The target was a DUF4367 domain-containing protein from Bacillales, and the sequence used may represent one domain of it. Its binding site combined hydrophobic loop residues with neighbouring strands and several charged side chains.

Target sequence: MSDLNGNENDQLEIFFINKELPRNHYSILIQPIEYGLEFREEQIEQKNILEDGNESIYTTTVFLGFNLLVFEKDGWQYILSIDKRNSDIVTKEVLLQIANSIK

Starting binder, a 123-residue nanobody (VHH): QVQLQESGGGLVQAGGSLRLSCTTSGLTLRIQSVSWFRQAPGEEREFVGAILAGFSLTDYADSVKGRFTISRDNAKNTFYLQMNSLKTEDTAVYYCAAQIKEPGGSGEWEDYWGQGTQVTVSS

Predicted complex (target, then binder):
Amino acid sequence: MSDLNGNENDQLEIFFINKELPRNHYSILIQPIEYGLEFREEQIEQKNILEDGNESIYTTTVFLGFNLLVFEKDGWQYILSIDKRNSDIVTKEVLLQIANSIK
Amino acid sequence: QVQLQESGGGLVQAGGSLRLSCTTSGLTLRIQSVSWFRQAPGEEREFVGAILAGFSLTDYADSVKGRFTISRDNAKNTFYLQMNSLKTEDTAVYYCAAQIKEPGGSGEWEDYWGQGTQVTVSS
């Protein structure tokens, strides 16, 4: 059982940096589902079914500056995040496309 | 029982820097997020920034972006707010808040708040 103080082996964080907008990025955060983030009902804006049948949750209210798409696959929670300043380019639909590309 | 405690507040000249600390009591806590808020006299409490615990993902209010940085010391169960290029309008009481789940509890995340620490920026 890991806790906040010593559990780096439970998490993976990958950043994708937009070269043309260097202050903007998206990231993929991955952790075991038993330690996954939980969201209150009012934070869940939309649920979508991914191509593999897994449910995704879209939220724009957990962080003020970021939109998140969250799903679970094979015992892991995936959190896709995008800076809201680029949300007209990296829309929910783009995040869903990214989620569907993760095998 | 969980308690949050801020420290590091004080008087600083405009353009200067100050680092606030937020320390949690208890060793086996599950912390989902830590946020910083501030409240100036006569104003509503406003969001300053937040960090998802366990990740480097941070979020900031536009008024402090580029000047303030939130970080964590994993060894000390402590979260920091580094404030640079301070302005007089940054004068406020600063609070940390955290979403915490106790390991032996019913599985409910609860919100905890610190007592606040005063930051005063003089011109």

All structures and outcomes here were computed, and no affinity was measured. Residues are numbered sequentially along each chain, not by an antibody scheme.

In the starting model, binder CDR2 lay against target Leu37, Phe63 and Phe66 and the strand residues Glu13, Leu29 and Gln31. CDR1 reached target Leu37 and Glu38, while CDR3 formed salt bridges with target Glu38 and Arg40.

## Candidate 1: Arg30Ile

For Arg30Ile in CDR1, the predicted effect on binding was neutral. Arginine had only grazed target Tyr35 and Gly36, and isoleucine found no lasting contact, although the binder shifted position. The starting design remained the baseline.

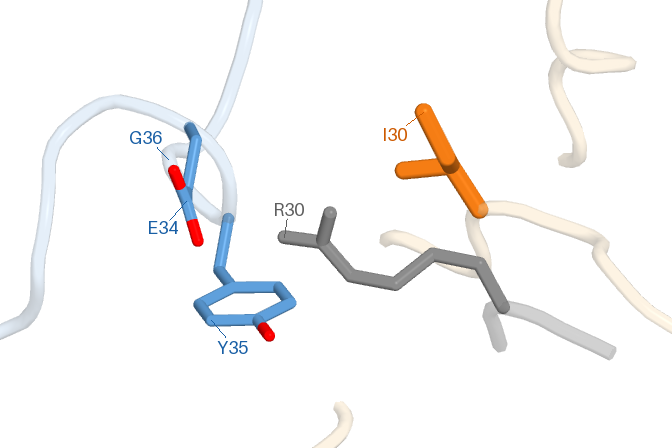
Arg30Ile near target Glu34, Tyr35 and Gly36, with the old side chain gray, the new one orange and target residues blue. The close-ups each come from a single predicted structure, whose polar contacts are dashed; the text follows the consensus of the predictions, so the two can differ.

## Candidate 2: Asp59Glu

Within CDR2, Asp59Glu left predicted affinity essentially unchanged and was not kept. Aspartate had hydrogen-bonded to the backbone of target Leu64 and Gly65 and rested against Phe63 and Phe66. The longer glutamate engaged only target Gly65 and Phe66, at no evident cost.

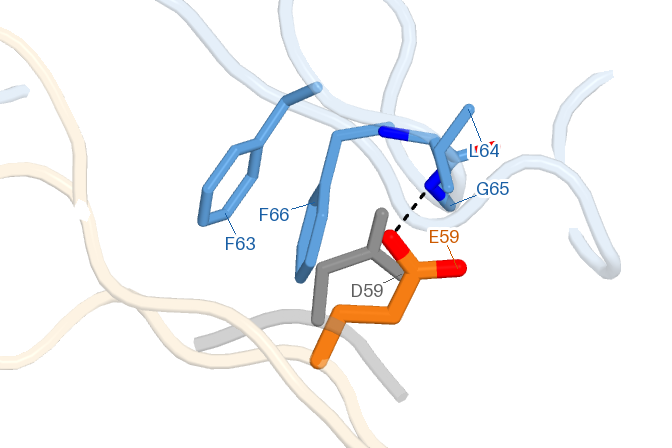
Asp59Glu beside target Phe63, Leu64, Gly65 and Phe66.

## Candidate 3: Trp109Phe

The CDR3 mutant Trp109Phe looked like an improvement in the prediction and became the baseline. Tryptophan had packed against and hydrogen-bonded to target Glu38, whereas the smaller ring met target Glu42 and Gln43 as the binder moved. Binder Phe55 gained contact with target Ile30, and binder Lys101 traded its salt bridge with target Glu38 for packing there and a hydrogen bond to the Tyr35 backbone. The benefit may have come from this wider rearrangement.

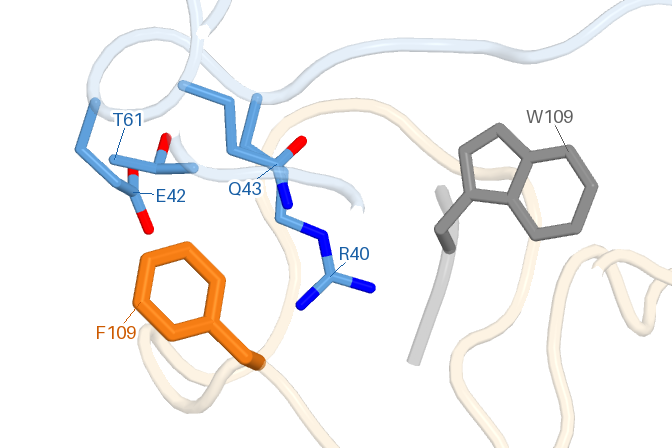
Trp109Phe with target Arg40, Glu42, Gln43 and Thr61, the old binder overlaid on the new pose.

## Candidate 4: Arg30Ile

Following Arg30Ile on the new baseline, predicted binding was greatly reduced, and the mutation was discarded. Here binder Arg30 had formed a salt bridge with target Glu38, and the mutant could not be placed reliably on the target. That charge pair may have become important once binder Lys101 no longer supplied one.

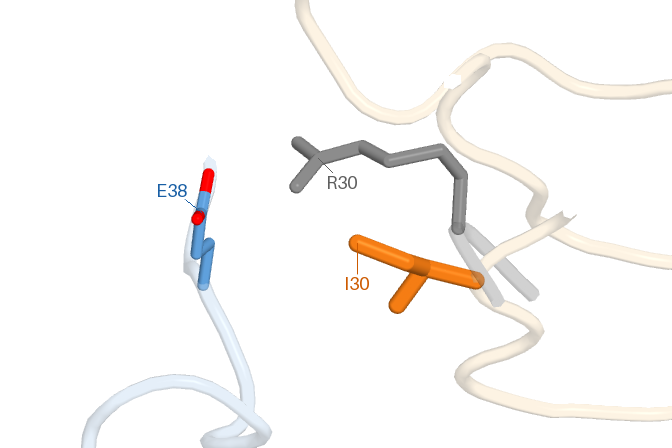
Arg30Ile with target Glu38, the variant overlaid on the earlier design's pose.

## Candidate 5: Thr58Val

When Thr58Val was introduced in CDR2, the modelled complex was about as tight as before, and the baseline stood. Both of these similarly shaped residues merely brushed target Phe63 and Phe66. A new backbone hydrogen bond between binder Leu57 and target Glu13 brought no clear benefit.

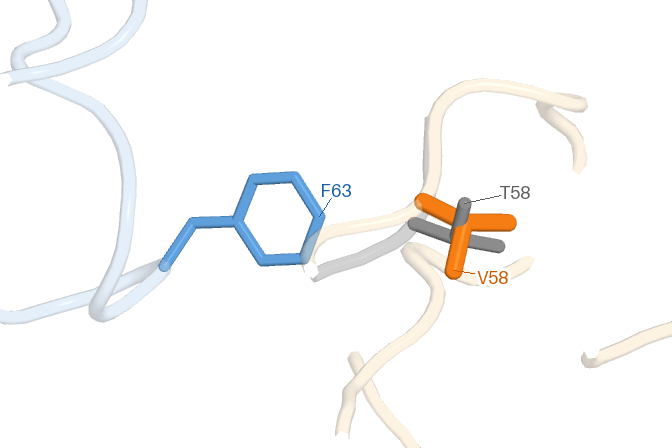
Thr58Val beside target Phe63.

## Candidate 6: Phe55Trp

For Phe55Trp in CDR2, the computed verdict was unfavorable. Phenylalanine had contacted target Gln11, Glu13, Leu29, Ile30, Gln31 and Ile79, of which tryptophan retained only Glu13 and Leu29. Binder Ser56 also lost its backbone hydrogen bond to target Glu13, and binder Leu57 its packing against target Leu29. The larger ring probably fitted this surface poorly, and Phe55 was retained.

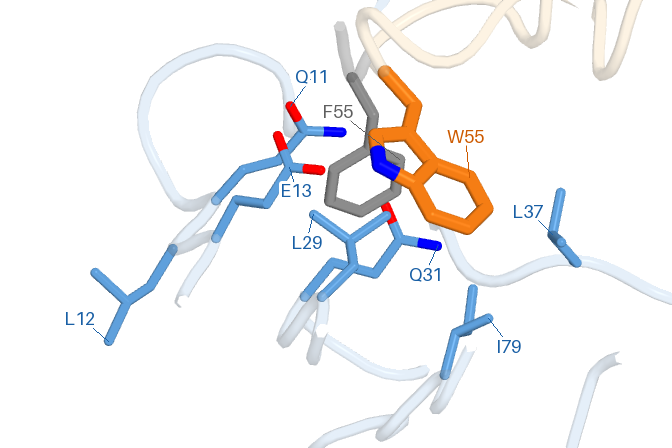
Phe55Trp among target residues including Gln11, Glu13, Leu29, Gln31 and Ile79.

## Candidate 7: Asp111Phe

Within CDR3, Asp111Phe decreased predicted affinity and was dropped. Aspartate had formed a salt bridge with target Arg40, while phenylalanine made no stable contact. A complementary charge had apparently been lost with nothing to replace it.

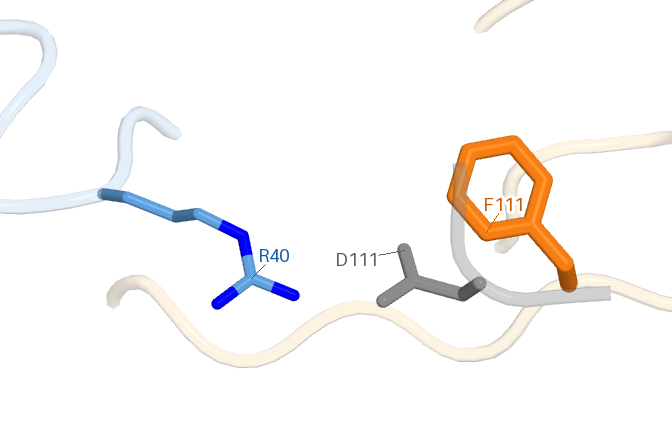
Asp111Phe beside target Arg40.

## Candidate 8: Ser33Ile

The CDR1 mutant Ser33Ile was a predicted improvement and joined Trp109Phe in the baseline. Serine had made no consistent contact, but isoleucine packed against target Val62 and Phe63. Covering these hydrophobic loop residues probably outweighed the lost contact between binder Asp59 and target Phe66.

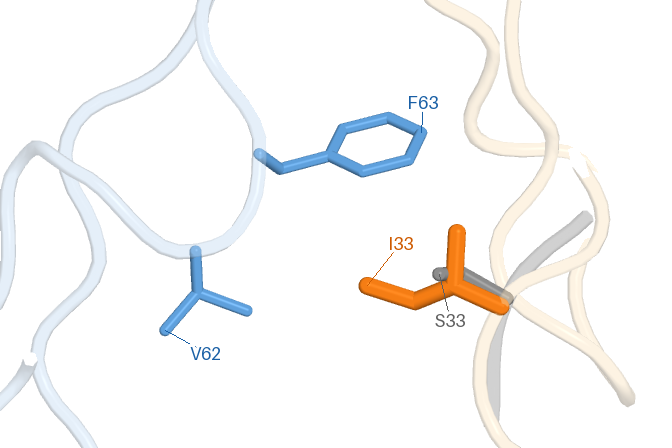
Ser33Ile with target Val62 and Phe63.

## Candidate 9: Leu29Ile

Following Leu29Ile in CDR1, predicted binding was essentially unaltered. Leucine had not engaged the target steadily, whereas its isomer reached target Tyr35. The added contact gave no clear advantage, and the mutation was not carried forward.

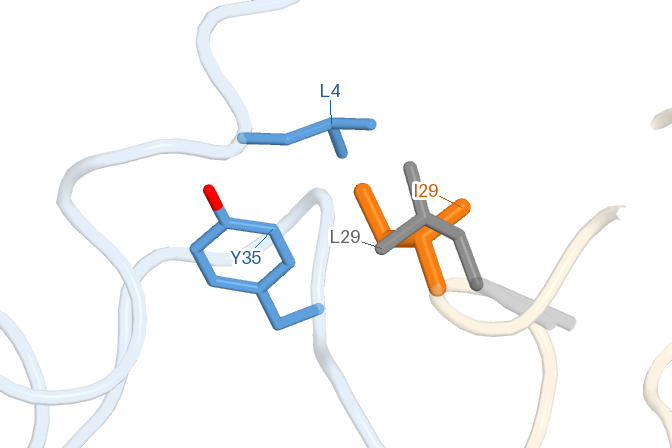
Binder mutation Leu29Ile with target Leu4 and Tyr35.

## Candidate 10: Ser56Gly

When Ser56Gly was introduced in CDR2, the modelled complex was weaker, so serine stayed. It had hydrogen-bonded to target Glu13 through both backbone and side chain, while glycine scarcely reached that residue. Loss of the hydroxyl, perhaps with added loop flexibility, was the likely cause. New packing of binder Asp59 against target Leu64 did not compensate.

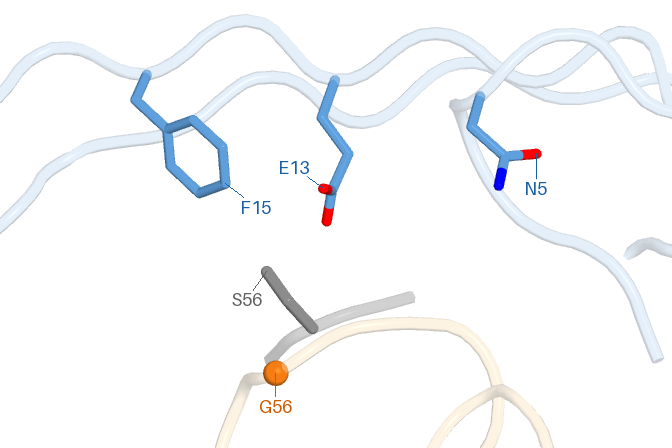
Ser56Gly with target Asn5, Glu13 and Phe15.

## Candidate 11: Asp59Glu

For Asp59Glu on the current baseline, the computed verdict was again neutral, and aspartate remained. Both acids packed against target Phe63 and hydrogen-bonded to the backbone of Leu64 and Gly65, suggesting that this target loop accommodated either length.

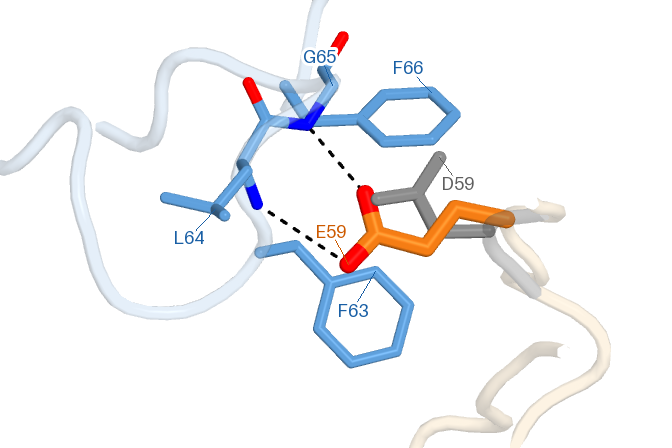
Asp59Glu with target Phe63, Leu64, Gly65 and Phe66.

## Candidate 12: Phe109Ile

Within CDR3, Phe109Ile did not appreciably alter predicted affinity and was not adopted. Phenylalanine, by now against target Arg40 and Glu42, gave way to isoleucine against target Glu38 and Phe39. Binder Arg30 gained contacts along target Glu34 to Gly36, while binder Lys101 lost its hydrogen bond to the target Tyr35 backbone. An aromatic ring thus appeared dispensable here.

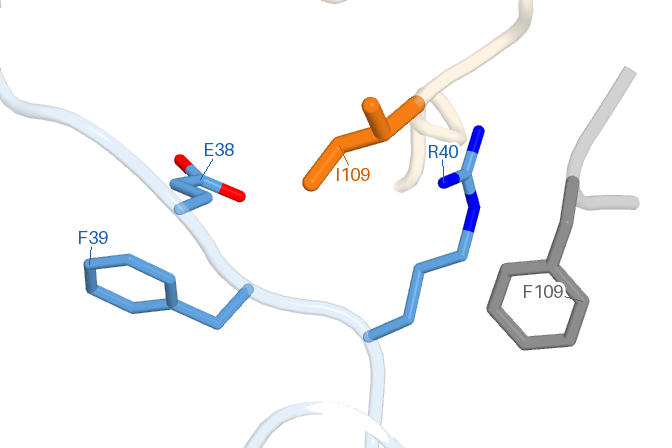
Phe109Ile with target Glu38, Phe39 and Arg40, the old binder overlaid on the new pose.

## Candidate 13: Lys101His

The CDR3 mutant Lys101His looked equivalent in the prediction, leaving the baseline unchanged. Histidine preserved packing against target Glu38, added a hydrogen bond to it, and bonded to the target backbone at Gly36 instead of Tyr35. Binder Gln32 switched its hydrogen bond from the backbone of target Glu38 to that of Gly36. Binder Ile33 gained contact with target Leu37, while binder Ala50 lost target Phe63. These exchanges seemed to cancel.

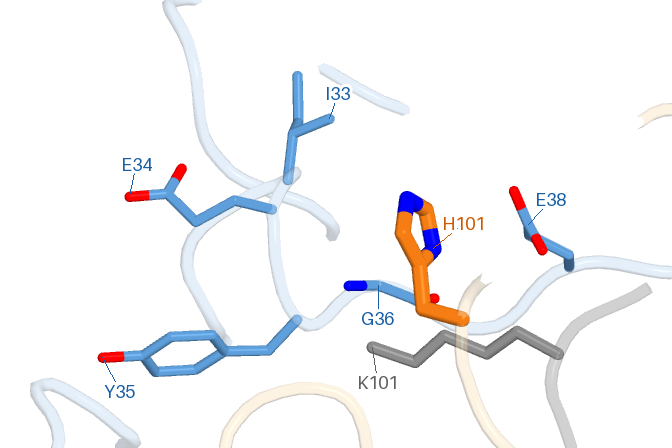
Lys101His with target Ile33, Glu34, Tyr35, Gly36 and Glu38.

## Candidate 14: Phe55Tyr

Following Phe55Tyr in CDR2, predicted binding was reduced, and the mutation was set aside. Tyrosine still lay against target Gln11, Leu29 and Gln31 and added a hydrogen bond to Gln31, while binder Asp59 reached target Leu64. However, packing against target Glu13 and Ile30 disappeared. As with tryptophan, enlarging the side chain seemed to spoil a close fit.

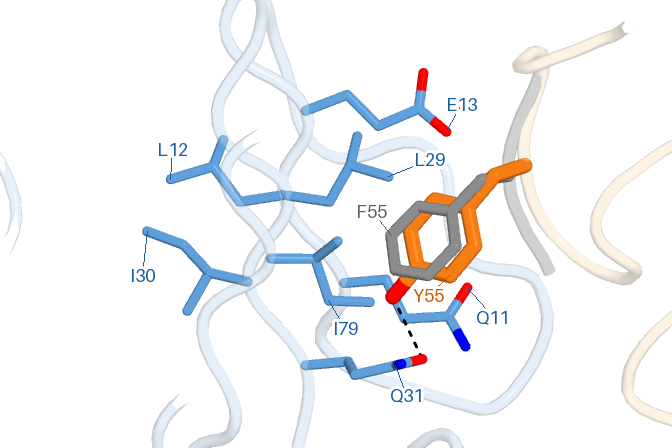
Phe55Tyr among target residues including Gln11, Glu13, Leu29, Ile30 and Gln31.

## Candidate 15: Leu52Arg

When Leu52Arg was introduced in CDR2, the predicted complex was far weaker, and leucine was kept. It had sat against target Leu37 and Phe63, whereas the mutant had no dependable binding orientation. Burying a long, charged side chain in this hydrophobic patch was probably too costly.

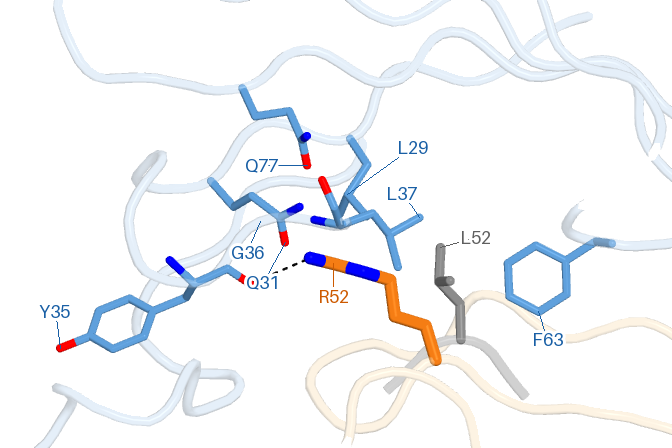
Leu52Arg among target residues including Leu29, Gln31, Leu37 and Phe63.

## Candidate 16: Ser56Tyr

For Ser56Tyr in CDR2, the predicted effect was unfavorable, and the baseline held. Serine's hydrogen bonds to target Glu13 gave way to marginal contact, although binder Asp59 regained target Phe66. Tyrosine also carries a hydroxyl, but presumably too far from the backbone to serve the same role.

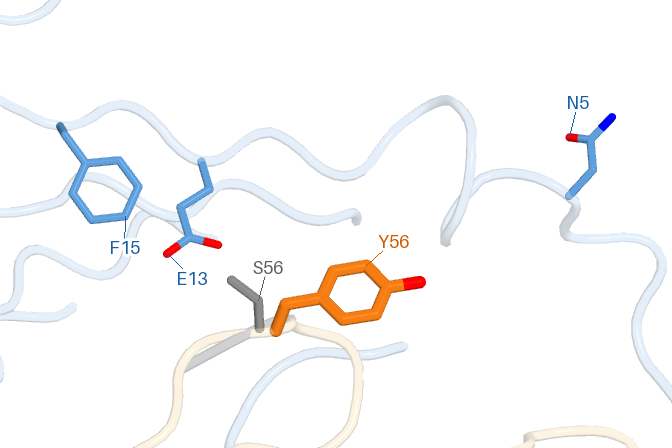
Ser56Tyr with target Asn5, Glu13 and Phe15.

## Candidate 17: Arg30Ile

On the baseline carrying Ser33Ile and Trp109Phe, Arg30Ile emerged as a predicted improvement and was kept. Arginine now only skimmed target Glu38, and isoleucine packed against target Tyr35 as the binder repositioned. Binder Ile33 gained target Leu37, binder Asp59 gained target Leu64, and binder Gln32 moved its hydrogen bond from the target backbone at Glu38 to Gly36. Binder Leu57 lost target Leu29, and binder Lys101 its bond to the target Tyr35 backbone.

This sequence differed from candidate 4 only by Ser33Ile. Across its three appearances, Arg30Ile seemed to help only when arginine held no salt bridge and isoleucine could reach target Tyr35.

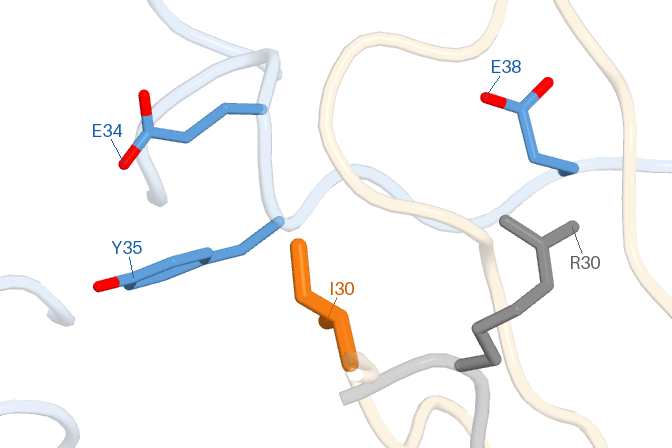
Arg30Ile with target Glu34, Tyr35 and Glu38.

## Candidate 18: Ser56Asp

Following Ser56Asp in CDR2, predicted binding fell, and the mutation was rejected. The backbone hydrogen bond to target Glu13 survived, and binder Leu57 regained target Leu29, but the side-chain bond was replaced by a negative charge near the glutamate. Every substitution tried at Ser56 removed that bond, suggesting that it mattered in its own right.

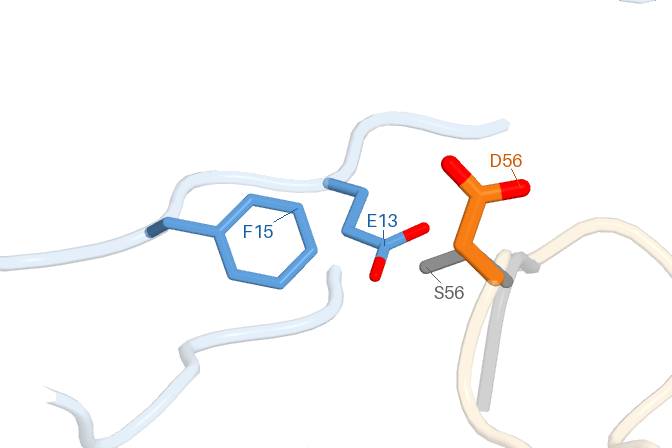
Ser56Asp with target Glu13 and Phe15.

## Final design

Candidate 17, carrying Arg30Ile, Ser33Ile and Trp109Phe, was the best overall. Its interface was modelled with confidence, and its predicted binding was far better than that of the starting nanobody.

Final sequence: QVQLQESGGGLVQAGGSLRLSCTTSGLTLIIQIVSWFRQAPGEEREFVGAILAGFSLTDYADSVKGRFTISRDNAKNTFYLQMNSLKTEDTAVYYCAAQIKEPGGSGEFEDYWGQGTQVTVSS

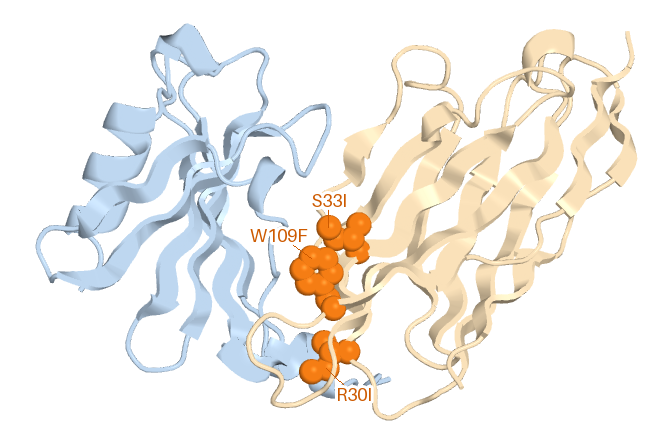
The whole final complex, with the target pale blue, the binder pale orange and the side chains that differ from the start as orange spheres.

## What the predictions favored

In CDR2, the predictions favored hydrophobic Leu52 against target Leu37 and Phe63, an unsubstituted Phe55 ring against target Leu29 to Gln31, and the small hydrogen-bond donor Ser56 beside target Glu13. Either acid at binder position 59 suited the target backbone around Gly65.

In CDR1, they favored Ile33 on the same hydrophobic patch as Leu52 and, once it was present, Ile30 against target Tyr35. In CDR3, they favored acidic Asp111 opposite target Arg40 and phenylalanine over tryptophan at position 109, where isoleucine served about as well as phenylalanine. Position 101 accepted lysine or histidine beside target Glu38.

The changes to avoid, according to the predictions, were arginine at binder position 52, larger aromatics at 55, loss of serine's hydrogen bond at 56, loss of the charge at 111, and replacement of Arg30 while it held a salt bridge.